Engineer: The target is a phage tail assembly protein from Alcaligenes, or possibly one domain of it. The starting design is a 79-residue minibinder.

Target: MKDETIQKQTPVTTQPGQVELDTPIKRGADVITHVQLRKPKSGELRGLNLANLANLDVSSLIKLIPRISQPALVEQEVANLDPADLTALGVEVATFLAPKKLQQDFQ

Starting binder: SSEIKAKHRDLWRRYLRLESAYANGEETEEIEEELIELFREVASAMREFRKSDDSGDEELEQEFLTIFKYAITYLLRLQ

This is the structural model for those sequences.
């Protein structure tokens, strides 16, 4: 059941690639509570090592997450994340790197 | 919660079995399918763990991460 708007009132469930931050990011009056990641394109992985990303390497995540996040984060924001939030984002990154046969099962 | 800890215990046992199988040179289609299933289940369990009352347990988090990192690292090697 992925085609209906769950936005009406049910905020408790997150979508694939989405993380609800334990420690929201503040941008002046704005507050970022949810970060959506998308699958990186090959060019966006330039300078990054897949093994490091699979191991949730902090330096690699700080570089990659700004390229694939919505809202688009900056490196300083990623570097200042609560560690549990960074780990959660790293899990989603690594999941996107898994072979396609892992990613095709949506049922 | 006891549900998350039971899930962790099950996943840990399966991880150790796969690690032993691969150390013994077993690279069968059955073993690969078990690795794929382990990866899916540990990813799901970590998302549940994060929402659970246990989410502050750093040791439990690290044990889930050990399984997760093993699974994805090995799956990337099979490519």
């Amino acid at each position: 059941m992925k085609d209906e708007t769950i936005q009406k009132q049910t905020p408790v469930t997150t979508q694939p690639g989405q993380v609800e931050l334990d420690t929201p990011i503040k941008r002046g009056a704005d507050v970022i509570t949810h970060v959506q990641l998308r699958k990186p394109k090959s060019g966006e992985l330039r300078g990054l090592n897949l093994a490091n990303l699979a191991n949730l390497d902090v330096s690699s995540l700080i570089k990659l997450i700004p390229r694939i996040s919505q809202p688009a984060l900056v490196e300083q924001e990623v570097a200042n994340l609560d560690p549990a939030d960074l780990t959660a984002l790293g899990v989603e990154v690594a999941t996107f790197l898994a072979p396609k046969k892992l990613q095709q099962d949506f049922q | 919660s006891s549900e998350i800890k039971a899930k962790h215990r099950d996943l840990w046992r399966r991880y150790l079995r796969l690690e032993s199988a691969y150390a013994n040179g077993e690279e069968t289609e059955e073993i690969e399918e078990e690795l794929i299933e382990l990866f899916r289940e540990v990813a799901s369990a970590m998302r549940e763990f994060r929402k659970s009352d246990d989410s502050g347990d750093e040791e439990l988090e690290q044990e889930f991460l050990t399984i997760f990192k093993y699974a994805i690292t090995y799956l990337l090697r099979l490519q």

Where do they meet?

Analyst: The binder's second and third helices lie against a mostly helical site. Target Val91, Ala94, Thr95 and Ala98 form its largely nonpolar middle, with Asp22, Asp85, Glu92, Lys101 and Asp105 supplying charges around it. All structures and binding effects here are computed predictions, not measurements.

Engineer: The first mutant combines R47E, E61D and L65D. Binder Arg47 forms a salt bridge with target Glu92, while Glu61 grazes target Thr87 and Leu65 rests against it. Is this likely to harm binding?

Analyst: Yes, likely very harmful. No reliable pose emerges. Glu47 could repel Glu92, and Asp65 puts charge at a nonpolar contact, but their effects can't be separated.

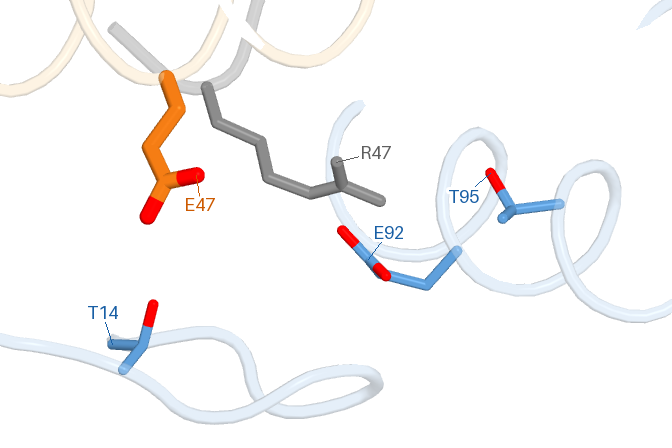
R47E overlaid on the starting pose near target Glu92 and Thr95, with the old side chain gray, the new one orange and target residues blue. Here and below, any dashes link polar atoms that lie close in one sampled model; the text goes by what most predictions agree on, which may be fewer bonds.

Engineer: How would you classify E61R, at that light contact with target Thr87?

Analyst: Neutral, by prediction. Arg61 only brushes target Ala84, so the position seems too peripheral for its charge to matter.

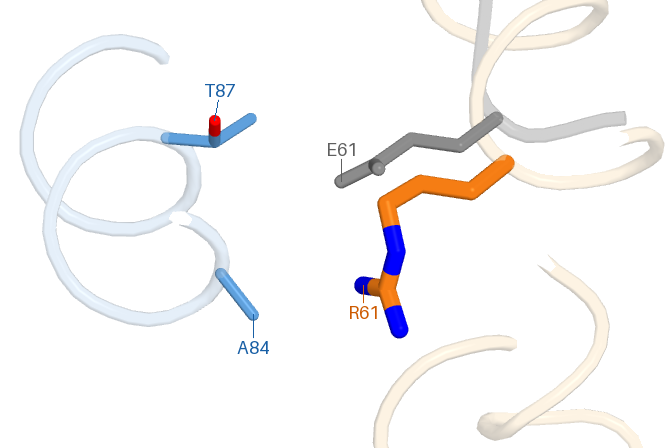
E61R beside target Ala84 and Thr87.

Engineer: Any benefit from F39L, R40I and E61A together? In helix 2, Phe39 sits against target Thr95, Ala98 and Leu102, and Arg40 touches Leu102 and pairs with Asp105.

Analyst: None, it's a predicted liability. Leu39 hardly reaches Ala98, and Ile40 and Ala61 make no lasting contact. The pose shifts, and binder Ile36 and Ile72 lose packing too. The missing ring may contribute, though it isn't tested alone here.

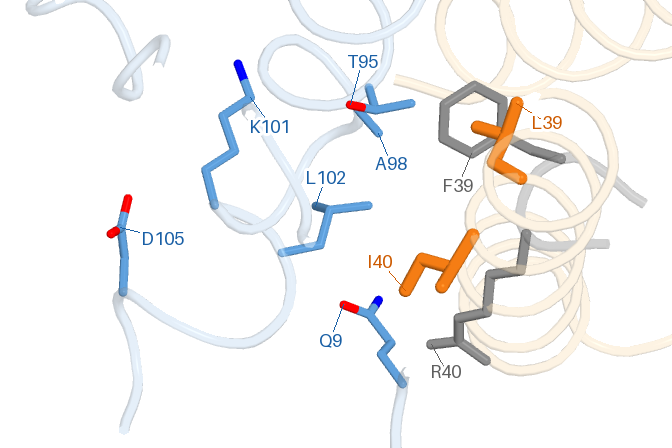
F39L and R40I near target Thr95, Ala98, Leu102 and Asp105.

Engineer: Phe68, in helix 3, nestles against target Leu56, Val91 and Ala94. Does F68D do anything to binding?

Analyst: Yes, it's predicted to weaken it severely, leaving no dependable pose. Aspartate probably can't fill that hydrophobic space, and burying its charge is costly.

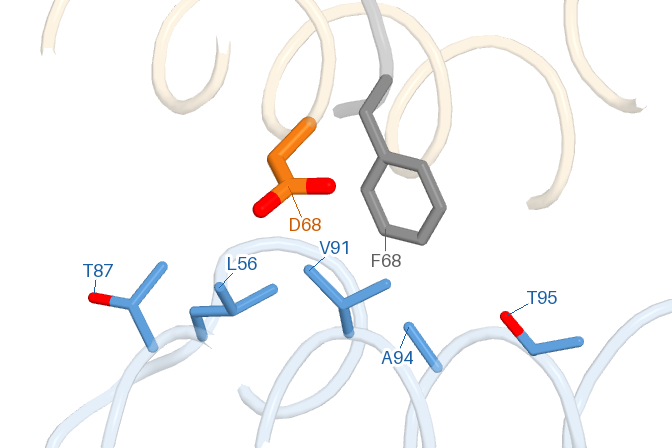
F68D overlaid on the starting pose near target Leu56, Val91 and Ala94.

Engineer: Lys69 lies against target Asn55. Is K69L likely to hurt?

Analyst: Yes, likely harmful. Leucine still touches Asn55, so the contacts don't explain the loss. Lysine may simply suit a polar neighbour better.

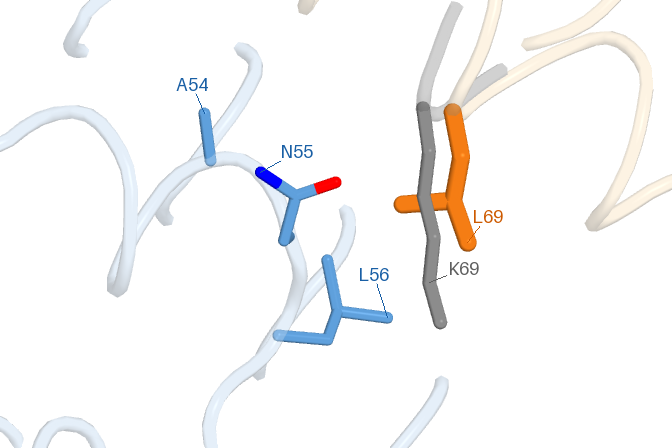
K69L beside target Ala54, Asn55 and Leu56.

Engineer: Is R47T, at the salt bridge to target Glu92, enhancing, neutral or detrimental?

Analyst: Strongly detrimental in the prediction, with no trustworthy pose. Threonine is short and uncharged, which suggests the site needs arginine's reach and positive charge. That also fits the mutant containing R47E.

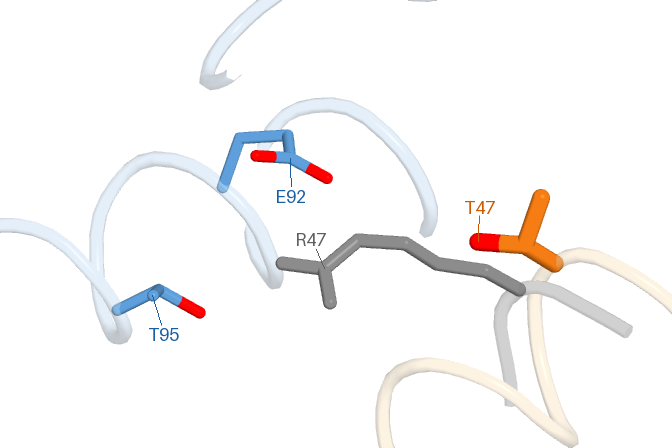
R47T near target Glu92 and Thr95.

Engineer: Ile72, in helix 3, contacts target Ala54 and Ala98. Any gain from I72W?

Analyst: None, it's a large predicted liability. Tryptophan keeps those contacts, adds target Ala94 and Leu97, and hydrogen-bonds to the Ala94 backbone. The extra contacts don't account for that result, but the ring may be too bulky for the space.

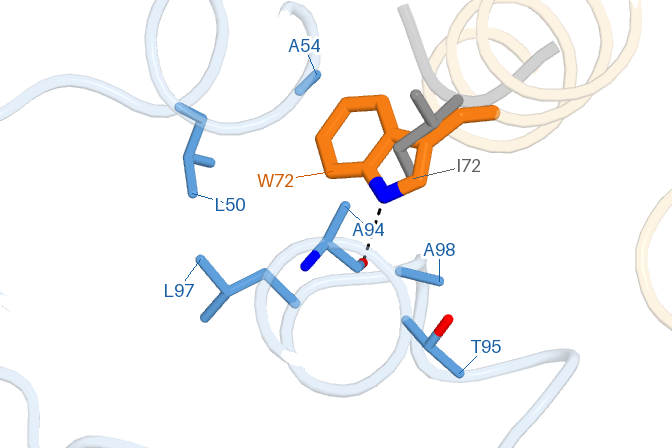
I72W among target Ala54, Ala94, Leu97 and Ala98.

Engineer: F39G, R47P and F68Y change both phenylalanines on the nonpolar middle and the partner of target Glu92. Do they affect binding?

Analyst: Yes, predicted binding is far weaker, and the pose is uncertain. Glycine removes a ring, proline can disrupt helix 2 and can't form the salt bridge, and tyrosine brings a hydroxyl to a hydrophobic patch. No one substitution can be blamed.

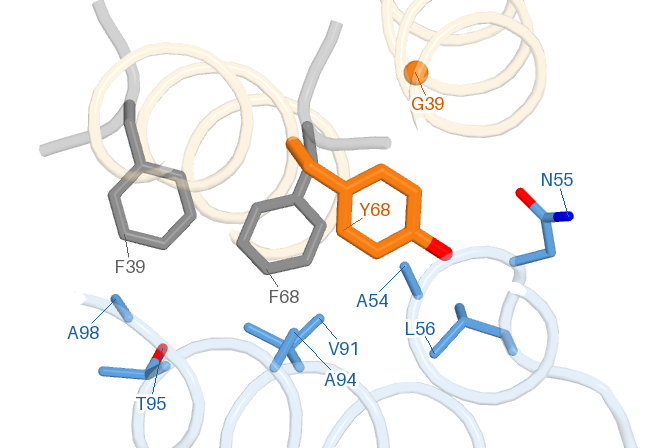
F68Y and F39G near target Leu56, Val91, Thr95 and Ala98.

Engineer: Next come R40F, R50Y and K51S. Arg40 pairs with target Asp105, and Lys51 grazes target Thr14. Arg50, in helix 2, forms salt bridges with target Asp22 and Asp85, hydrogen-bonds to the Glu20 and Ala84 backbones, and touches Ala88. Likely harmful?

Analyst: Yes, likely very harmful. Phe40 meets target Leu102, Gln103 and Phe106, Tyr50 meets Ala84, Thr87 and Ala88, and Ser51 still skims Thr14. The pose moves, and binder Ile36, Phe39 and Leu75 lose some packing, although Lys69 gains target Leu56. Losing the arginines' polar bonds is a plausible cause.

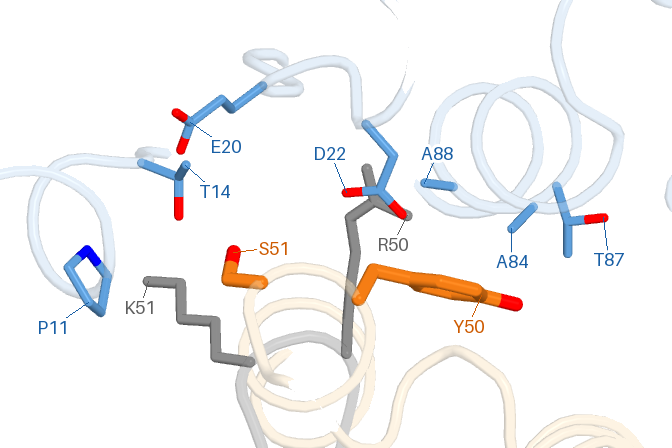
R50Y and K51S near target Thr14, Asp22, Ala84 and Ala88.

Engineer: Ala43, in helix 2, has no consistent target contact. Where would you class A43V?

Analyst: Enhancing, as predicted, and this mutant becomes the current lead. Valine reaches target Val91 and Thr95, apparently filling a gap that alanine leaves open. Binder Lys69 also picks up target Leu56.

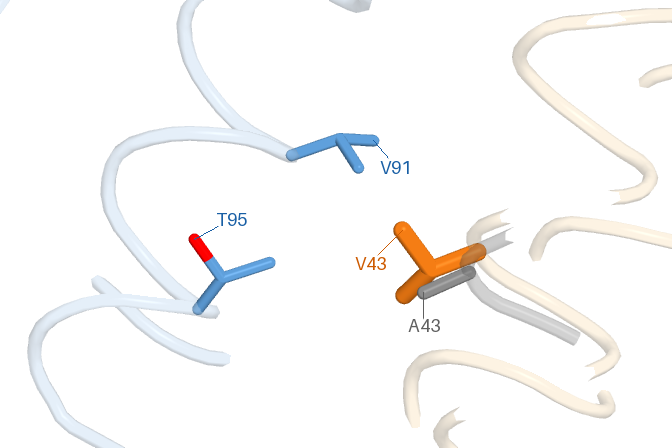
A43V beside target Val91 and Thr95.

Engineer: On the current lead, Thr73 in helix 3 just brushes target Asn55. Any benefit from T73N?

Analyst: No predicted benefit, no harm, so it isn't kept. Asn73 hydrogen-bonds to Asn55, but such a bond may merely replace one with water.

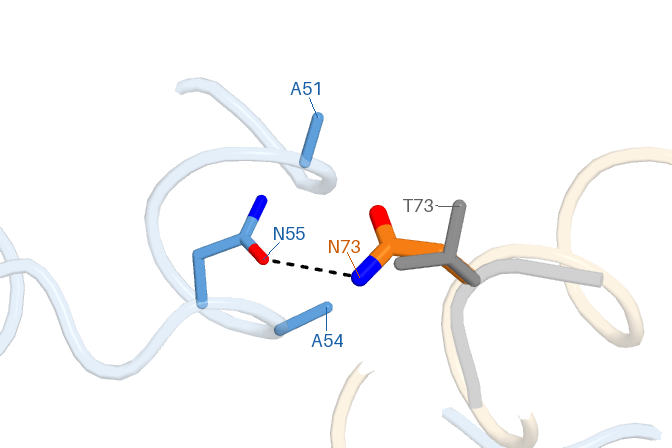
T73N near target Ala51, Ala54 and Asn55.

Engineer: Does I72T, between target Ala54 and Ala98, do anything?

Analyst: Yes, it weakens predicted binding. Threonine keeps Ala54 but loses Ala98, although binder Arg40 regains a salt bridge to target Asp105 that is absent in the current lead. Taken with tryptophan, this suggests the position wants a medium-sized hydrophobic side chain.

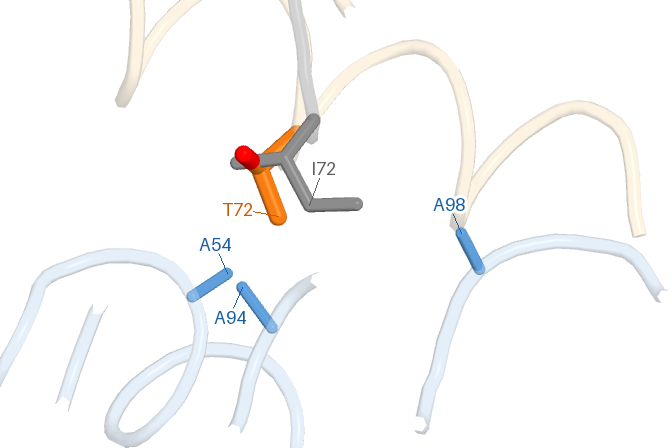
I72T near target Ala54, Ala94 and Ala98.

Engineer: Is R50Q likely to harm binding, given Arg50's bonds to target Asp22, Asp85 and the nearby backbone?

Analyst: Yes, the expected harm is large. Glutamine retains only the contact with target Ala88, and the Arg40 bridge to Asp105 returns without making up for it. A shorter, neutral side chain seems unable to serve this acidic pocket.

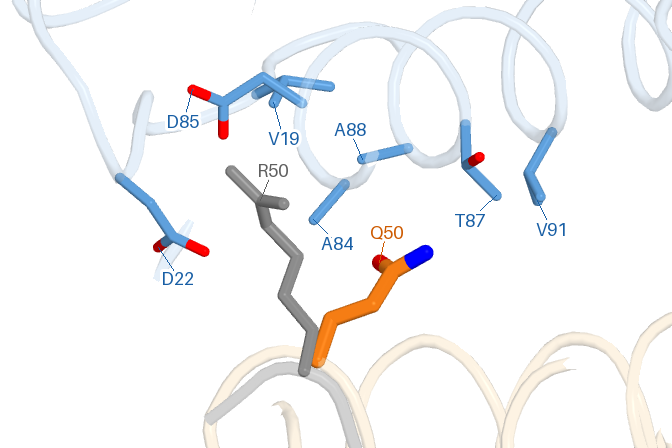
R50Q near target Asp22, Asp85 and Ala88.

Engineer: And how does R50Y alone classify, in that same pocket?

Analyst: Predicted to be strongly detrimental. Tyrosine lies against target Ala84, Thr87 and Ala88 without the salt bridges or backbone bonds. Packing apparently can't replace them, and this substitution could be enough to explain the earlier loss alongside R40F and K51S.

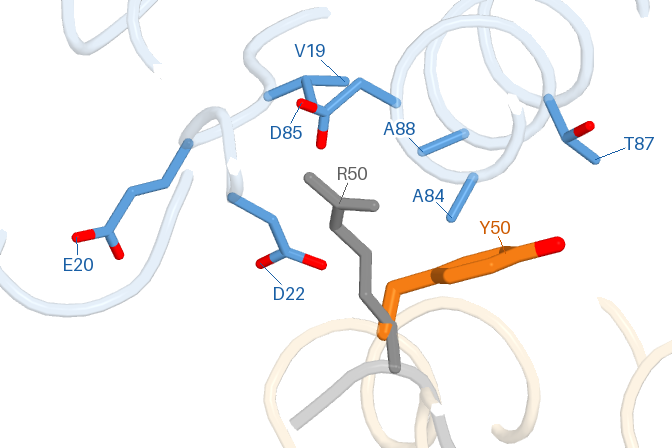
R50Y near target Asp22, Ala84, Asp85 and Thr87.

Engineer: Any benefit from I36E, R40V and D53P? In the current lead, Ile36 in helix 2 contacts target Leu102, Arg40 only skims Leu102, Asp105 and Phe106, and Asp53, in a loop, has no stable contact.

Analyst: Yes, a predicted benefit, and all three join A43V in the current lead. Glu36 keeps Leu102 and forms a salt bridge with target Lys101, Val40 settles against Asp105 and Phe106, and Pro53 stays clear of the target. Binder Phe39 gains target Ala94, and Leu78 gains Leu50 and Ala51, while Leu75 and Gln79 leave target Pro99. Charge pairing, closer packing or a stiffer loop could each help, but none is isolated.

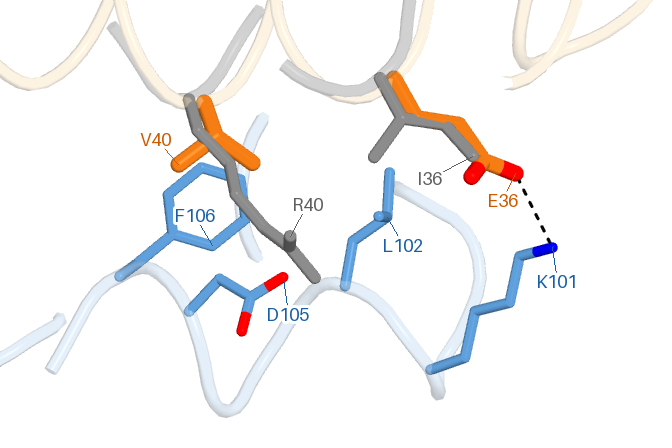
R40V and I36E beside target Lys101, Leu102, Asp105 and Phe106.

Engineer: Phe39 now touches target Ala94, Thr95, Ala98 and Phe106. Does F39D change binding?

Analyst: Yes, it's predicted to weaken it greatly, and no credible pose remains. A small, charged side chain probably suits this nonpolar surface poorly. The losses in mutants containing F39L and F39G are consistent with a need for the ring.

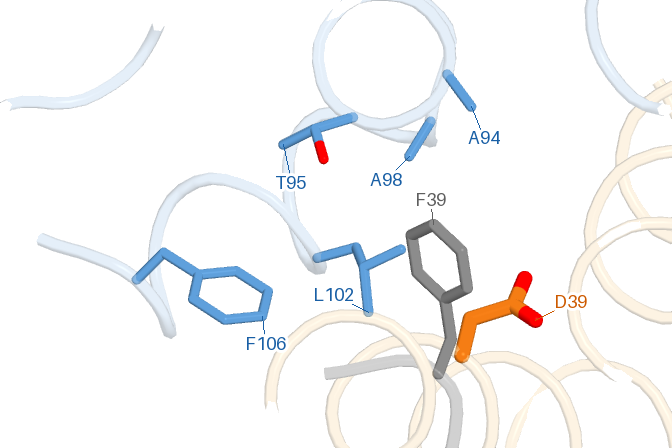
F39D near target Ala94, Thr95, Ala98 and Phe106.

Engineer: Which design is best overall?

Analyst: The one carrying I36E, R40V, A43V and D53P. Its predicted binding is far better than the starting design's, and its interface is modelled with confidence.

Final binder: SSEIKAKHRDLWRRYLRLESAYANGEETEEIEEELEELFVEVVSAMREFRKSPDSGDEELEQEFLTIFKYAITYLLRLQ

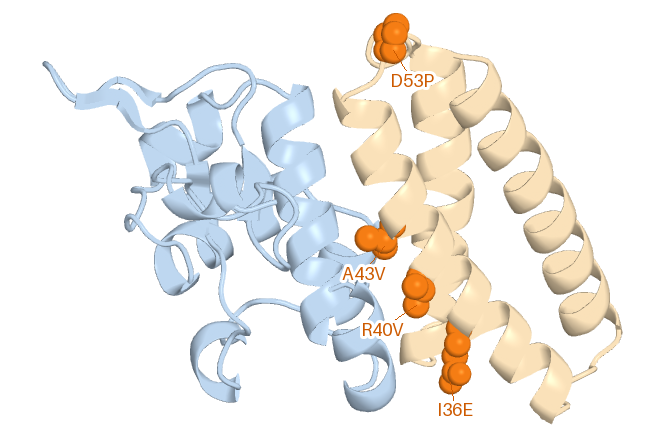
The final complex, with the target pale blue, the binder pale orange and the side chains that differ from the start as orange spheres.

Engineer: So what does this target want from a binder?

Analyst: The predictions favor a closely fitted hydrophobic core with arginines beside it. Binder Phe39 and Phe68 cover the target's surface from Val91 to Ala98, Val43 fills in against Val91 and Thr95, and Ile72 fits between Ala54 and Ala98. Binder Arg47 pairs with target Glu92, and Arg50 with Asp22 and Asp85. Glu36 facing target Lys101 and Val40 facing Phe106 are favored as a set with Pro53. Binder positions 61 and 73 tolerate the polar substitutions tried singly, while 69 prefers lysine to leucine.

The predictions argue against charge at 39 or 68, a bulky or small polar residue at 72, and giving up the arginine at 47 or 50, even for new packing.